The target is a dinitrogenase iron-molybdenum cofactor biosynthesis domain-containing protein.

Target sequence: MKIAVSATGQNKESILDRRFGRCDYFLIFDTENGEVKAIGNNGVLSGGGAGIAAASQVIEENAEAIITGNLGPNAFELIEKAGIKSYSCVELPAFKAVEMLKENQLTEINTSGNAHNGMK

Starting antibody Fv, numbered sequentially along each chain: VH: EVQLVQSGAEVKKPGASVKVSCKASGYTVASRAMHWVRQAPGQGLEWIGGIPLFIDYIFYRRKFQGRVTMTADTSTSTVYMELSSLRSEDTAVYYCARKGEGFFAFDYWGQGTLVTVSS VL: DVQVTQSPSSLSASVGDRVTITCRSSESLDDEEGFNMLSWYLHKPGKAPQLLIYEASDRASGVPDRFSGSGSGTDFTLTISSLQPEDFATYYCQQYYDLPLTFGQGTKVEIK

Predicted structure:
Amino acid sequence: MKIAVSATGQNKESILDRRFGRCDYFLIFDTENGEVKAIGNNGVLSGGGAGIAAASQVIEENAEAIITGNLGPNAFELIEKAGIKSYSCVELPAFKAVEMLKENQLTEINTSGNAHNGMK
Amino acid sequence: EVQLVQSGAEVKKPGASVKVSCKASGYTVASRAMHWVRQAPGQGLEWIGGIPLFIDYIFYRRKFQGRVTMTADTSTSTVYMELSSLRSEDTAVYYCARKGEGFFAFDYWGQGTLVTVSS
Amino acid sequence: DVQVTQSPSSLSASVGDRVTITCRSSESLDDEEGFNMLSWYLHKPGKAPQLLIYEASDRASGVPDRFSGSGSGTDFTLTISSLQPEDFATYYCQQYYDLPLTFGQGTKVEIK
Repeated sequence: MKIAVSATGQNKESILDRRFGRCDYFLIFDTENGEVKAIGNNGVLSGGGAGIAAASQVIEENAEAIITGNLGPNAFELIEKAGIKSYSCVELPAFKAVEMLKENQLTEINTSGNAHNGMK
Repeated sequence: EVQLVQSGAEVKKPGASVKVSCKASGYTVASRAMHWVRQAPGQGLEWIGGIPLFIDYIFYRRKFQGRVTMTADTSTSTVYMELSSLRSEDTAVYYCARKGEGFFAFDYWGQGTLVTVSS
Repeated sequence: DVQVTQSPSSLSASVGDRVTITCRSSESLDDEEGFNMLSWYLHKPGKAPQLLIYEASDRASGVPDRFSGSGSGTDFTLTISSLQPEDFATYYCQQYYDLPLTFGQGTKVEIK
């Protein structure tokens, strides 16, 4: 099973980034062989299109699930149409987020969009 | 502790090139993007471009495309910006600036390098 | 290109004053996940710029509580609740919603 995690760094220990379209990296975990692949988020500075670019990039990596914090409505729609389930997680090491998903400890994202850190 | 130390001031003639260095310490230079920003006398800050170092993308502002080259030497933890075909309006202080972790703002900056272009 | 414009261009204030600087963007800087792609910097002559605020309202590490950021969409504000002598500087907003990255023209804060 390939699981994509939005992350702040390129290592499996890197902290999960709750920003899907604006994270620096996606970490692609392969749970069958224990391998982790890091890819840079190519669309991070794409204005209103960042969420779609991120979703497309993750879909091209053949991700079967996504762990992040937030999804905008356009990214969510594309991911849902691709048959990919997405999950919300707090900031912790990416490999631990994957373990939590395997143990059914993460909440599935069924709606899009949230205010960030609550400073509003 | 993170530090970015730039090369010294330079005086150039129009049409020449300049290569400014930025030596990073206190973190792994390949782990973070490095950007370049300049300030001409009496002007505000102007973004030139950035080199993400982990991925093969290099971001150049369109007005500098074809005149600027950004490179890195990870063995010496040093990033470079070379600006060619210099003009008098390229006279500025040039800063290297590191992208923050998990957000796209510049959390550490070099001390600046004055480049003077005069005939 | 996304342009950001600061107001005022300069101001004079006394130690202890509340100072407000505005930044207006030509386009909304809200992403669809609810983040505002704007930062604020402090810059003193002969020194490196210093990050104060990112994502409109989040203080960078080590930045004093007297600095706060607010706003969303196209209108943003930096507030210094009680101006200190070390706060004499030029302040810049910067958008990172879209390329190219752009800065405001700057606001010079002078101590009376």

Every structure and binding effect described here is a computed prediction, not a measurement.

## Candidate 1

What does heavy p.Gly102Gln do in CDR-H3?

It is predicted to weaken binding greatly. Heavy Gly102 hydrogen-bonds to target Arg19 through its backbone, whereas the glutamine variant cannot be placed reliably on the target. The loop may need glycine's small size or backbone freedom. The starting antibody remains the working design.

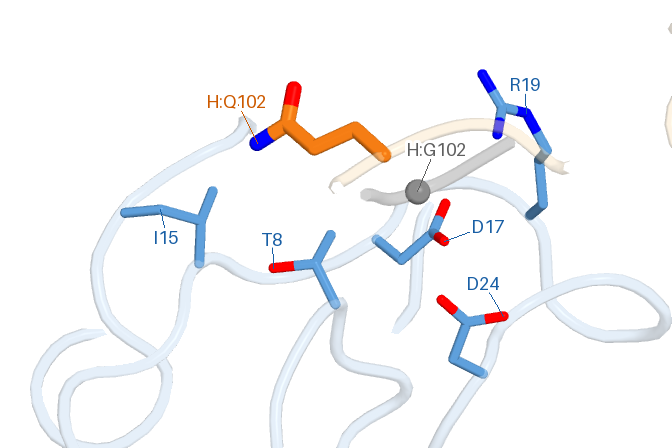
Heavy p.Gly102Gln is overlaid on the earlier pose, with the old residue gray, the new one orange, and target Thr8, Asp17, Arg19 and Asp24 blue. Dashes in these pictures mark polar contacts in a single prediction; the discussion ignores those that don't recur across predictions.

## Candidate 2

How do heavy p.Gly100Asn, light p.Glu32Phe and light p.Gly34Glu fare together?

The modelled interaction gets much weaker, and all three are dropped. Originally, heavy Gly100 grazes target Asp24, light Glu32 meets target Gly72, Pro73 and Asn74, and the light Gly34 backbone hydrogen-bonds to target His116. No dependable complex emerges afterward. Replacing two glycines could strain the loops, but no single change can be blamed.

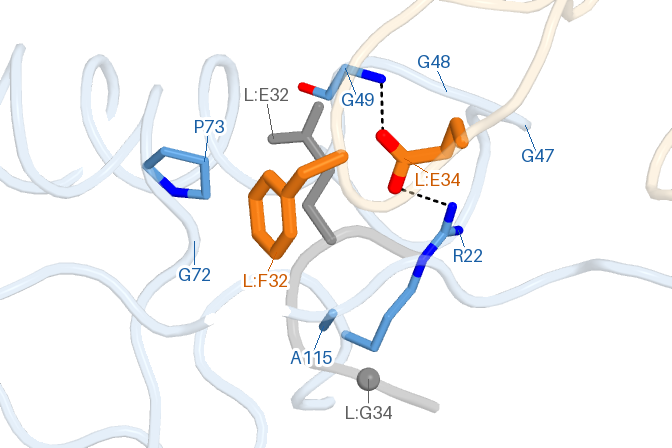
Light p.Glu32Phe and p.Gly34Glu appear with target Arg22, Gly72, Pro73 and Ala115.

## Candidate 3

What follows from light p.Asp30Leu with light p.Leu99Thr?

The pair is expected to enhance affinity and enters the working design. Light position 30, in CDR-L1, has no lasting target contact either way. In CDR-L3, the smaller threonine rests against target Leu45 as leucine did. Heavy Phe54 gains packing against target Gly40, but the contacts do not clearly explain the improvement.

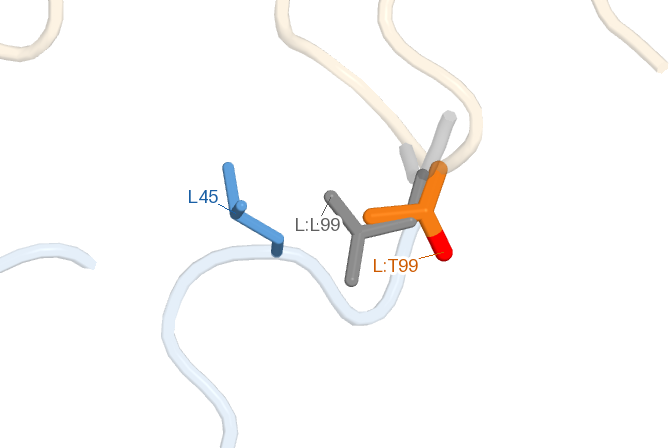
Light p.Leu99Thr is shown beside target Leu45.

## Candidate 4

What is the effect of heavy p.Tyr57Lys in CDR-H2?

This candidate comes out ahead in the prediction and becomes the working design. Both residues hydrogen-bond to the backbone of target Asn42, which a flexible, positively charged donor may suit better. Elsewhere, heavy Phe54 trades target Gly40 for Asp24 and light Phe35 gains target Arg18, while light Tyr97 loses a backbone hydrogen bond to target Gly47.

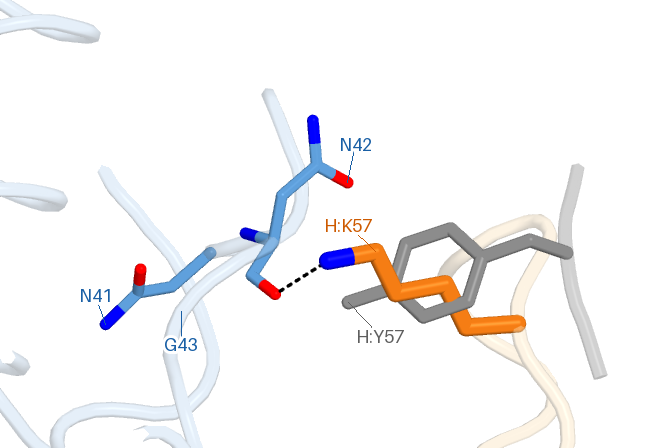
Heavy p.Tyr57Lys appears with target Asn41, Asn42 and Gly43.

## Candidate 5

Where does heavy p.Lys57Ser with light p.Tyr97Asn lead?

Binding is predicted to weaken, so neither is kept. Serine, probably too short, loses the bond to target Asn42. Asparagine hydrogen-bonds to target Arg22 but gives up tyrosine's packing against target Gly47 and Gly48, whose exposed backbone suits a flat ring. Either loss could be responsible.

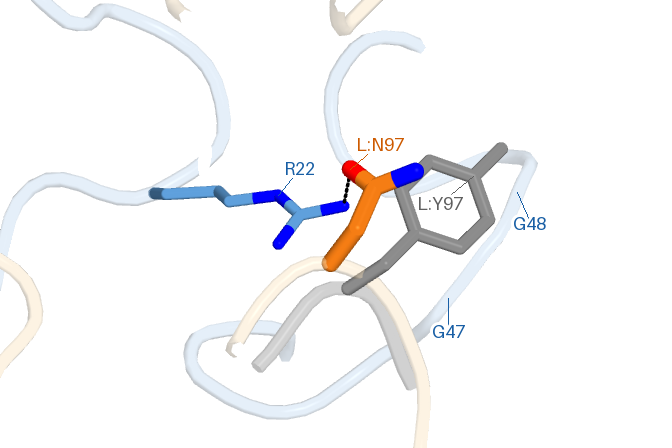
Light p.Tyr97Asn is drawn with target Arg22, Gly47 and Gly48.

## Candidate 6

How does light p.Phe35Ile compare with the working design?

It falls far behind in the prediction and is set aside. This CDR-L1 phenylalanine lies against target Arg18, Arg19 and Asn70. Isoleucine meets target Arg22 instead, the antibody shifts, and heavy Ser31 and Phe54 lose contacts with target Tyr25. An aromatic face probably fits these arginines better than a branched aliphatic group.

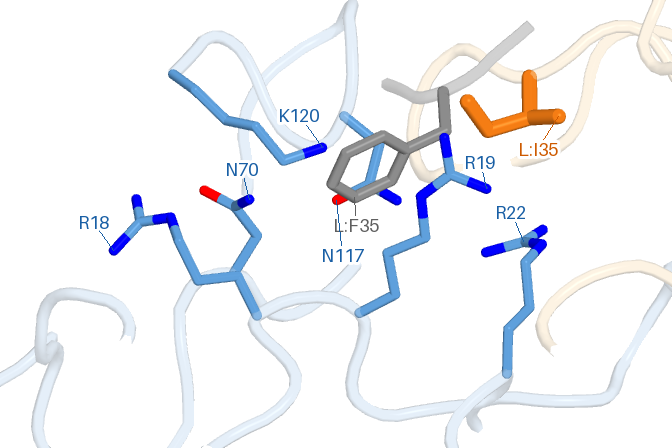
Light p.Phe35Ile is shown among target Arg18, Arg19, Arg22 and Asn70.

## Candidate 7

What happens when the light chain takes p.Glu32Met, p.Tyr97Leu and p.Thr99Ile?

The set is expected to reduce affinity sharply and is discarded. Beforehand, light Glu32 and Tyr97 hydrogen-bond to the target backbone at Asn74 and Gly48 respectively, and light Thr99 touches target Leu45. The new binding arrangement is uncertain. Nonpolar side chains would forfeit both bonds, a plausible cost, though the individual effects are unresolved.

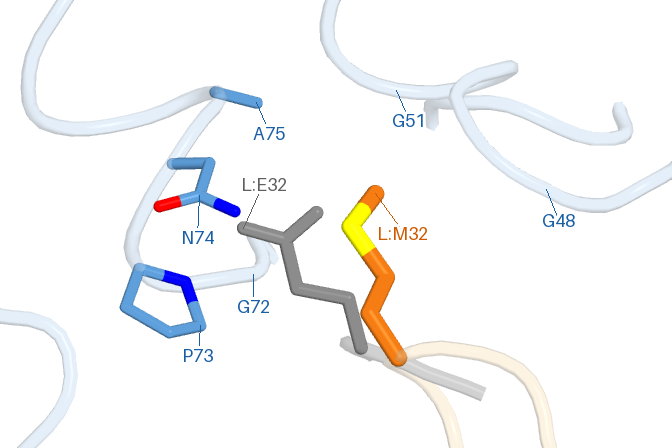
Light p.Glu32Met appears with target Gly72, Pro73 and Asn74.

## Candidate 8

What does heavy p.Phe103Thr mean for binding?

The modelled interaction gets weaker, so phenylalanine stays. It only brushes target Arg19, and threonine only brushes target Arg22. Yet the antibody moves: heavy Arg32 gains a salt bridge to target Asp24, while heavy Phe54 leaves target Asp24 and Tyr25. The ring may support the shape of CDR-H3 despite contributing little direct contact.

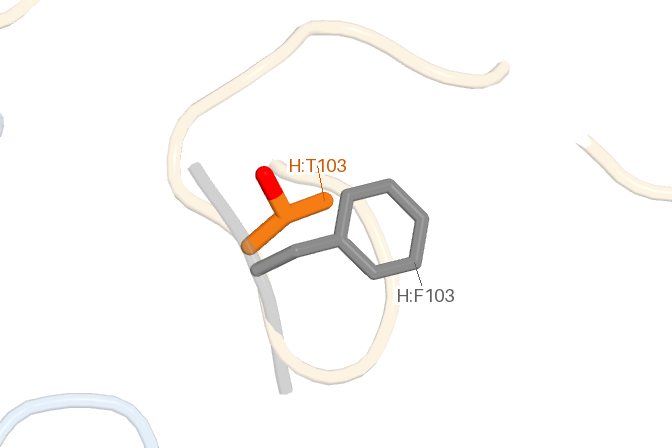
Heavy p.Phe103Thr is shown with the earlier binder overlaid on the new pose and no target residue near enough to draw.

## Candidate 9

How does light p.Glu32Tyr perform on its own?

It is predicted to weaken binding substantially and is not retained. Glutamate lies against target Gly72 and Pro73 and bonds to the Asn74 backbone. Tyrosine instead packs against target Gly49 and Asn74 and bonds to the Ile52 backbone. The antibody repositions, and heavy Lys57 loses its bond to target Asn42, suggesting that accommodating the ring costs contacts elsewhere.

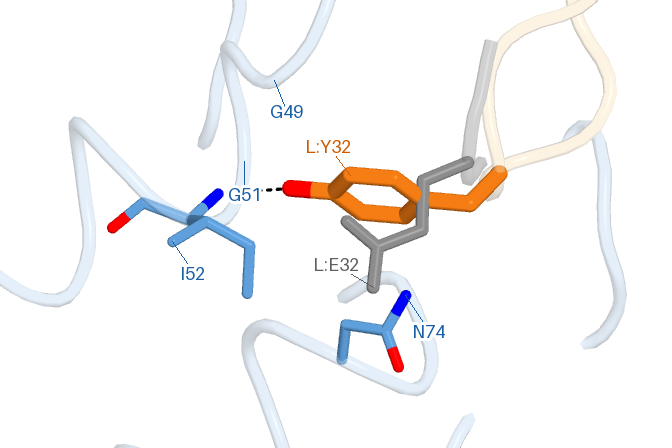
Light p.Glu32Tyr appears with target Gly49, Ile52 and Asn74, with the earlier binder overlaid on the new pose.

## Candidate 10

What comes of pairing heavy p.Lys57His with light p.Met37Tyr?

The pair comes out behind in the prediction, leaving the working design unchanged. Histidine loses the bond to target Asn42, while tyrosine meets target Arg22 as methionine did. Two salt bridges also disappear: heavy Lys99 to target Asp24, and light Asp31 to target Arg22. These losses may explain the result, but cannot be assigned to either change.

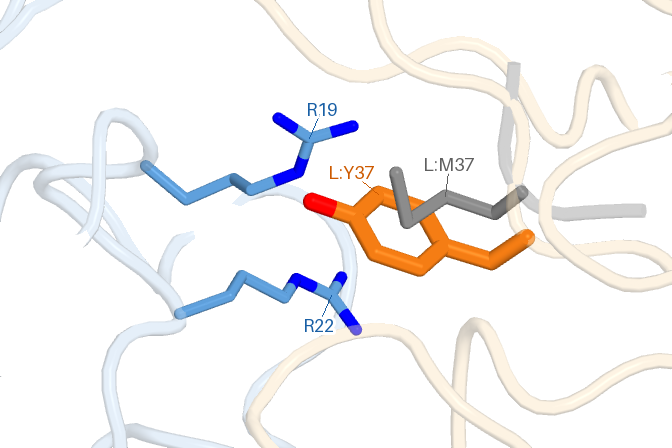
Light p.Met37Tyr is drawn beside target Arg19 and Arg22.

## Candidate 11

How does the interface respond to light p.Gly34Ile and light p.Glu55Arg?

The modelled interaction becomes far weaker, and both are dropped. Glycine skims target Asn117 and Gly118, whereas isoleucine presses against target Arg18 and Asn70. In CDR-L2, arginine loses glutamate's salt bridge to target Arg19 and scarcely reaches target Glu91. The antibody shifts, and light Glu33 loses its bond to the target Phe20 backbone. Added bulk and reversed charge could both contribute.

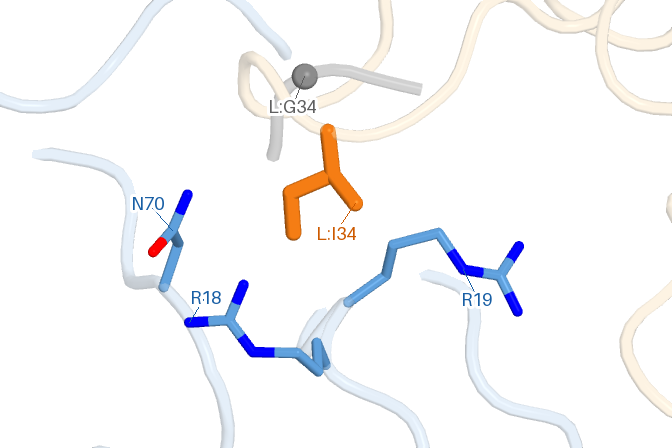
Light p.Gly34Ile appears with target Arg18, Arg19 and Asn70, with the earlier binder overlaid on the new pose.

## Candidate 12

What results from heavy p.Lys57Leu, light p.Phe35Glu and light p.Asp98Leu?

Together they are expected to reduce affinity greatly, and none is carried forward. The original residues contact target Asn42, the Arg18–Arg19 patch and Gly47, respectively. The variant has no trustworthy placement, so its contacts are unknown. Losing the ring at light position 35 is a reasonable suspect, given candidate 6.

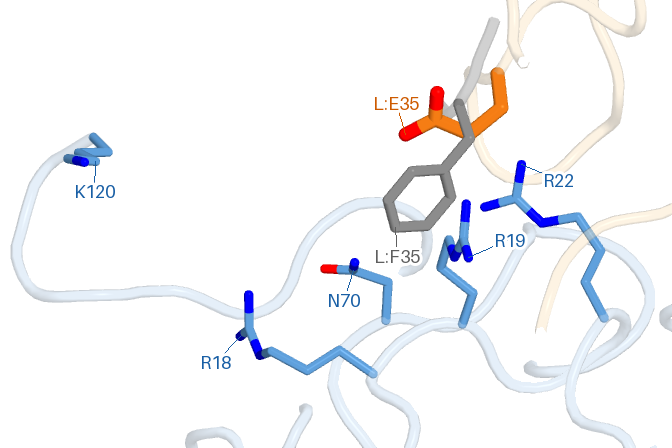
Light p.Phe35Glu is shown with target Arg18, Arg19, Arg22, Asn70 and Lys120.

## Candidate 13

What does heavy p.Gly102Glu do near target Arg19?

It finishes far behind in the prediction, so glycine stays. In place of glycine's backbone bond to target Arg19, the shifted complex puts glutamate near the similarly charged target Glu91. Repulsion may contribute, but neutral glutamine also fares badly here, pointing to side-chain bulk or backbone geometry as the shared problem.

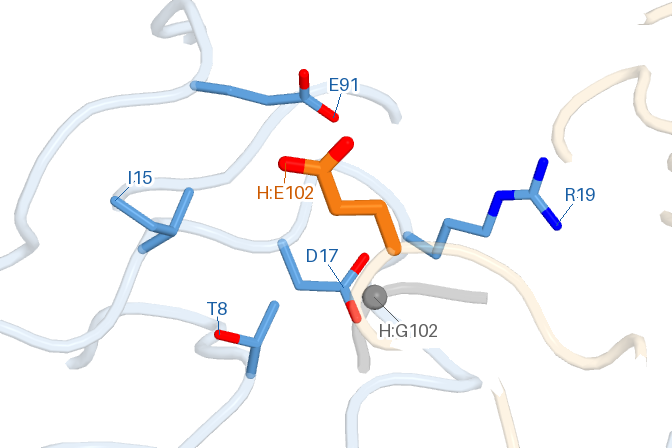
Heavy p.Gly102Glu is drawn with target Thr8, Asp17, Arg19 and Glu91.

## Candidate 14

How do heavy p.Phe104Asp, light p.Met37Leu and light p.Thr99Val fare together?

They are predicted to strengthen binding, and all join the working design. Heavy position 104 exchanges packing against target Leu45 for a salt bridge to target Arg19. Light Leu37 and Val99 preserve contacts with target Arg22 and Leu45, respectively. There are apparent costs: heavy Asp104 sits near target Asp24, heavy Lys99 nears target Arg19, and light Glu32 loses contacts with target Pro73 and Asn74. The new salt bridge may outweigh these, although no variant isolates it.

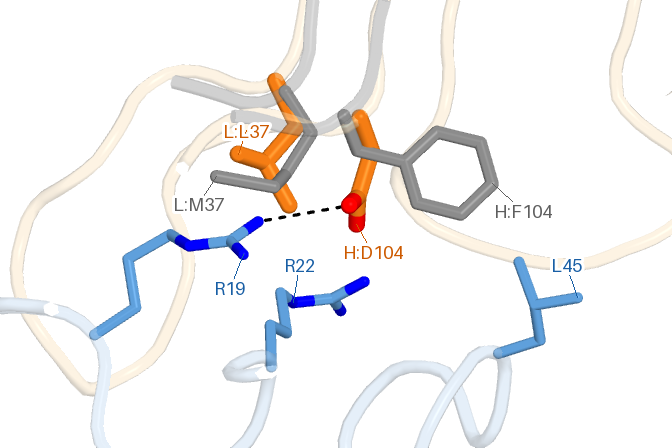
Heavy p.Phe104Asp and light p.Met37Leu appear with target Arg19, Arg22 and Leu45.

## What the predictions favor

Candidate 14 is the best overall, far ahead of the start in predicted binding. It carries heavy p.Tyr57Lys and p.Phe104Asp, with light p.Asp30Leu, p.Met37Leu and p.Leu99Val.

Final sequence: VH: EVQLVQSGAEVKKPGASVKVSCKASGYTVASRAMHWVRQAPGQGLEWIGGIPLFIDKIFYRRKFQGRVTMTADTSTSTVYMELSSLRSEDTAVYYCARKGEGFDAFDYWGQGTLVTVSS VL: DVQVTQSPSSLSASVGDRVTITCRSSESLLDEEGFNLLSWYLHKPGKAPQLLIYEASDRASGVPDRFSGSGSGTDFTLTISSLQPEDFATYYCQQYYDVPLTFGQGTKVEIK

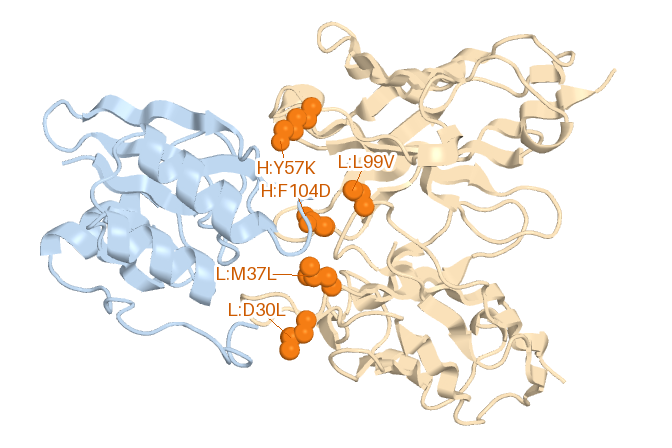
The final complex shows the target in pale blue, the antibody in pale orange, and side chains that differ from the start as orange spheres.

The predictions favor acidic and aromatic side chains around the target's basic residues. Heavy Asp104 pairs with target Arg19, light Asp31 with target Arg22, and light Glu55 and Asp58 with target Lys120. Light Phe35 lays a ring against target Arg19, while light Glu33 hydrogen-bonds to the neighboring target backbone.

Around this center, the models favor light Tyr97 over target Gly47 and Gly48, and a long hydrogen-bond donor, heavy Lys57, at target Asn42. Heavy Phe54 covers target Tyr25, heavy Lys99 pairs with target Asp24, and heavy Phe59 and light Val99 give target Leu45 nonpolar partners.

Single changes show most clearly what to avoid: enlarging heavy Gly102, removing the rings of light Phe35 or heavy Phe103, and placing a bulky aromatic at light position 32. Each is predicted to weaken binding and to shift or unsettle the antibody's placement.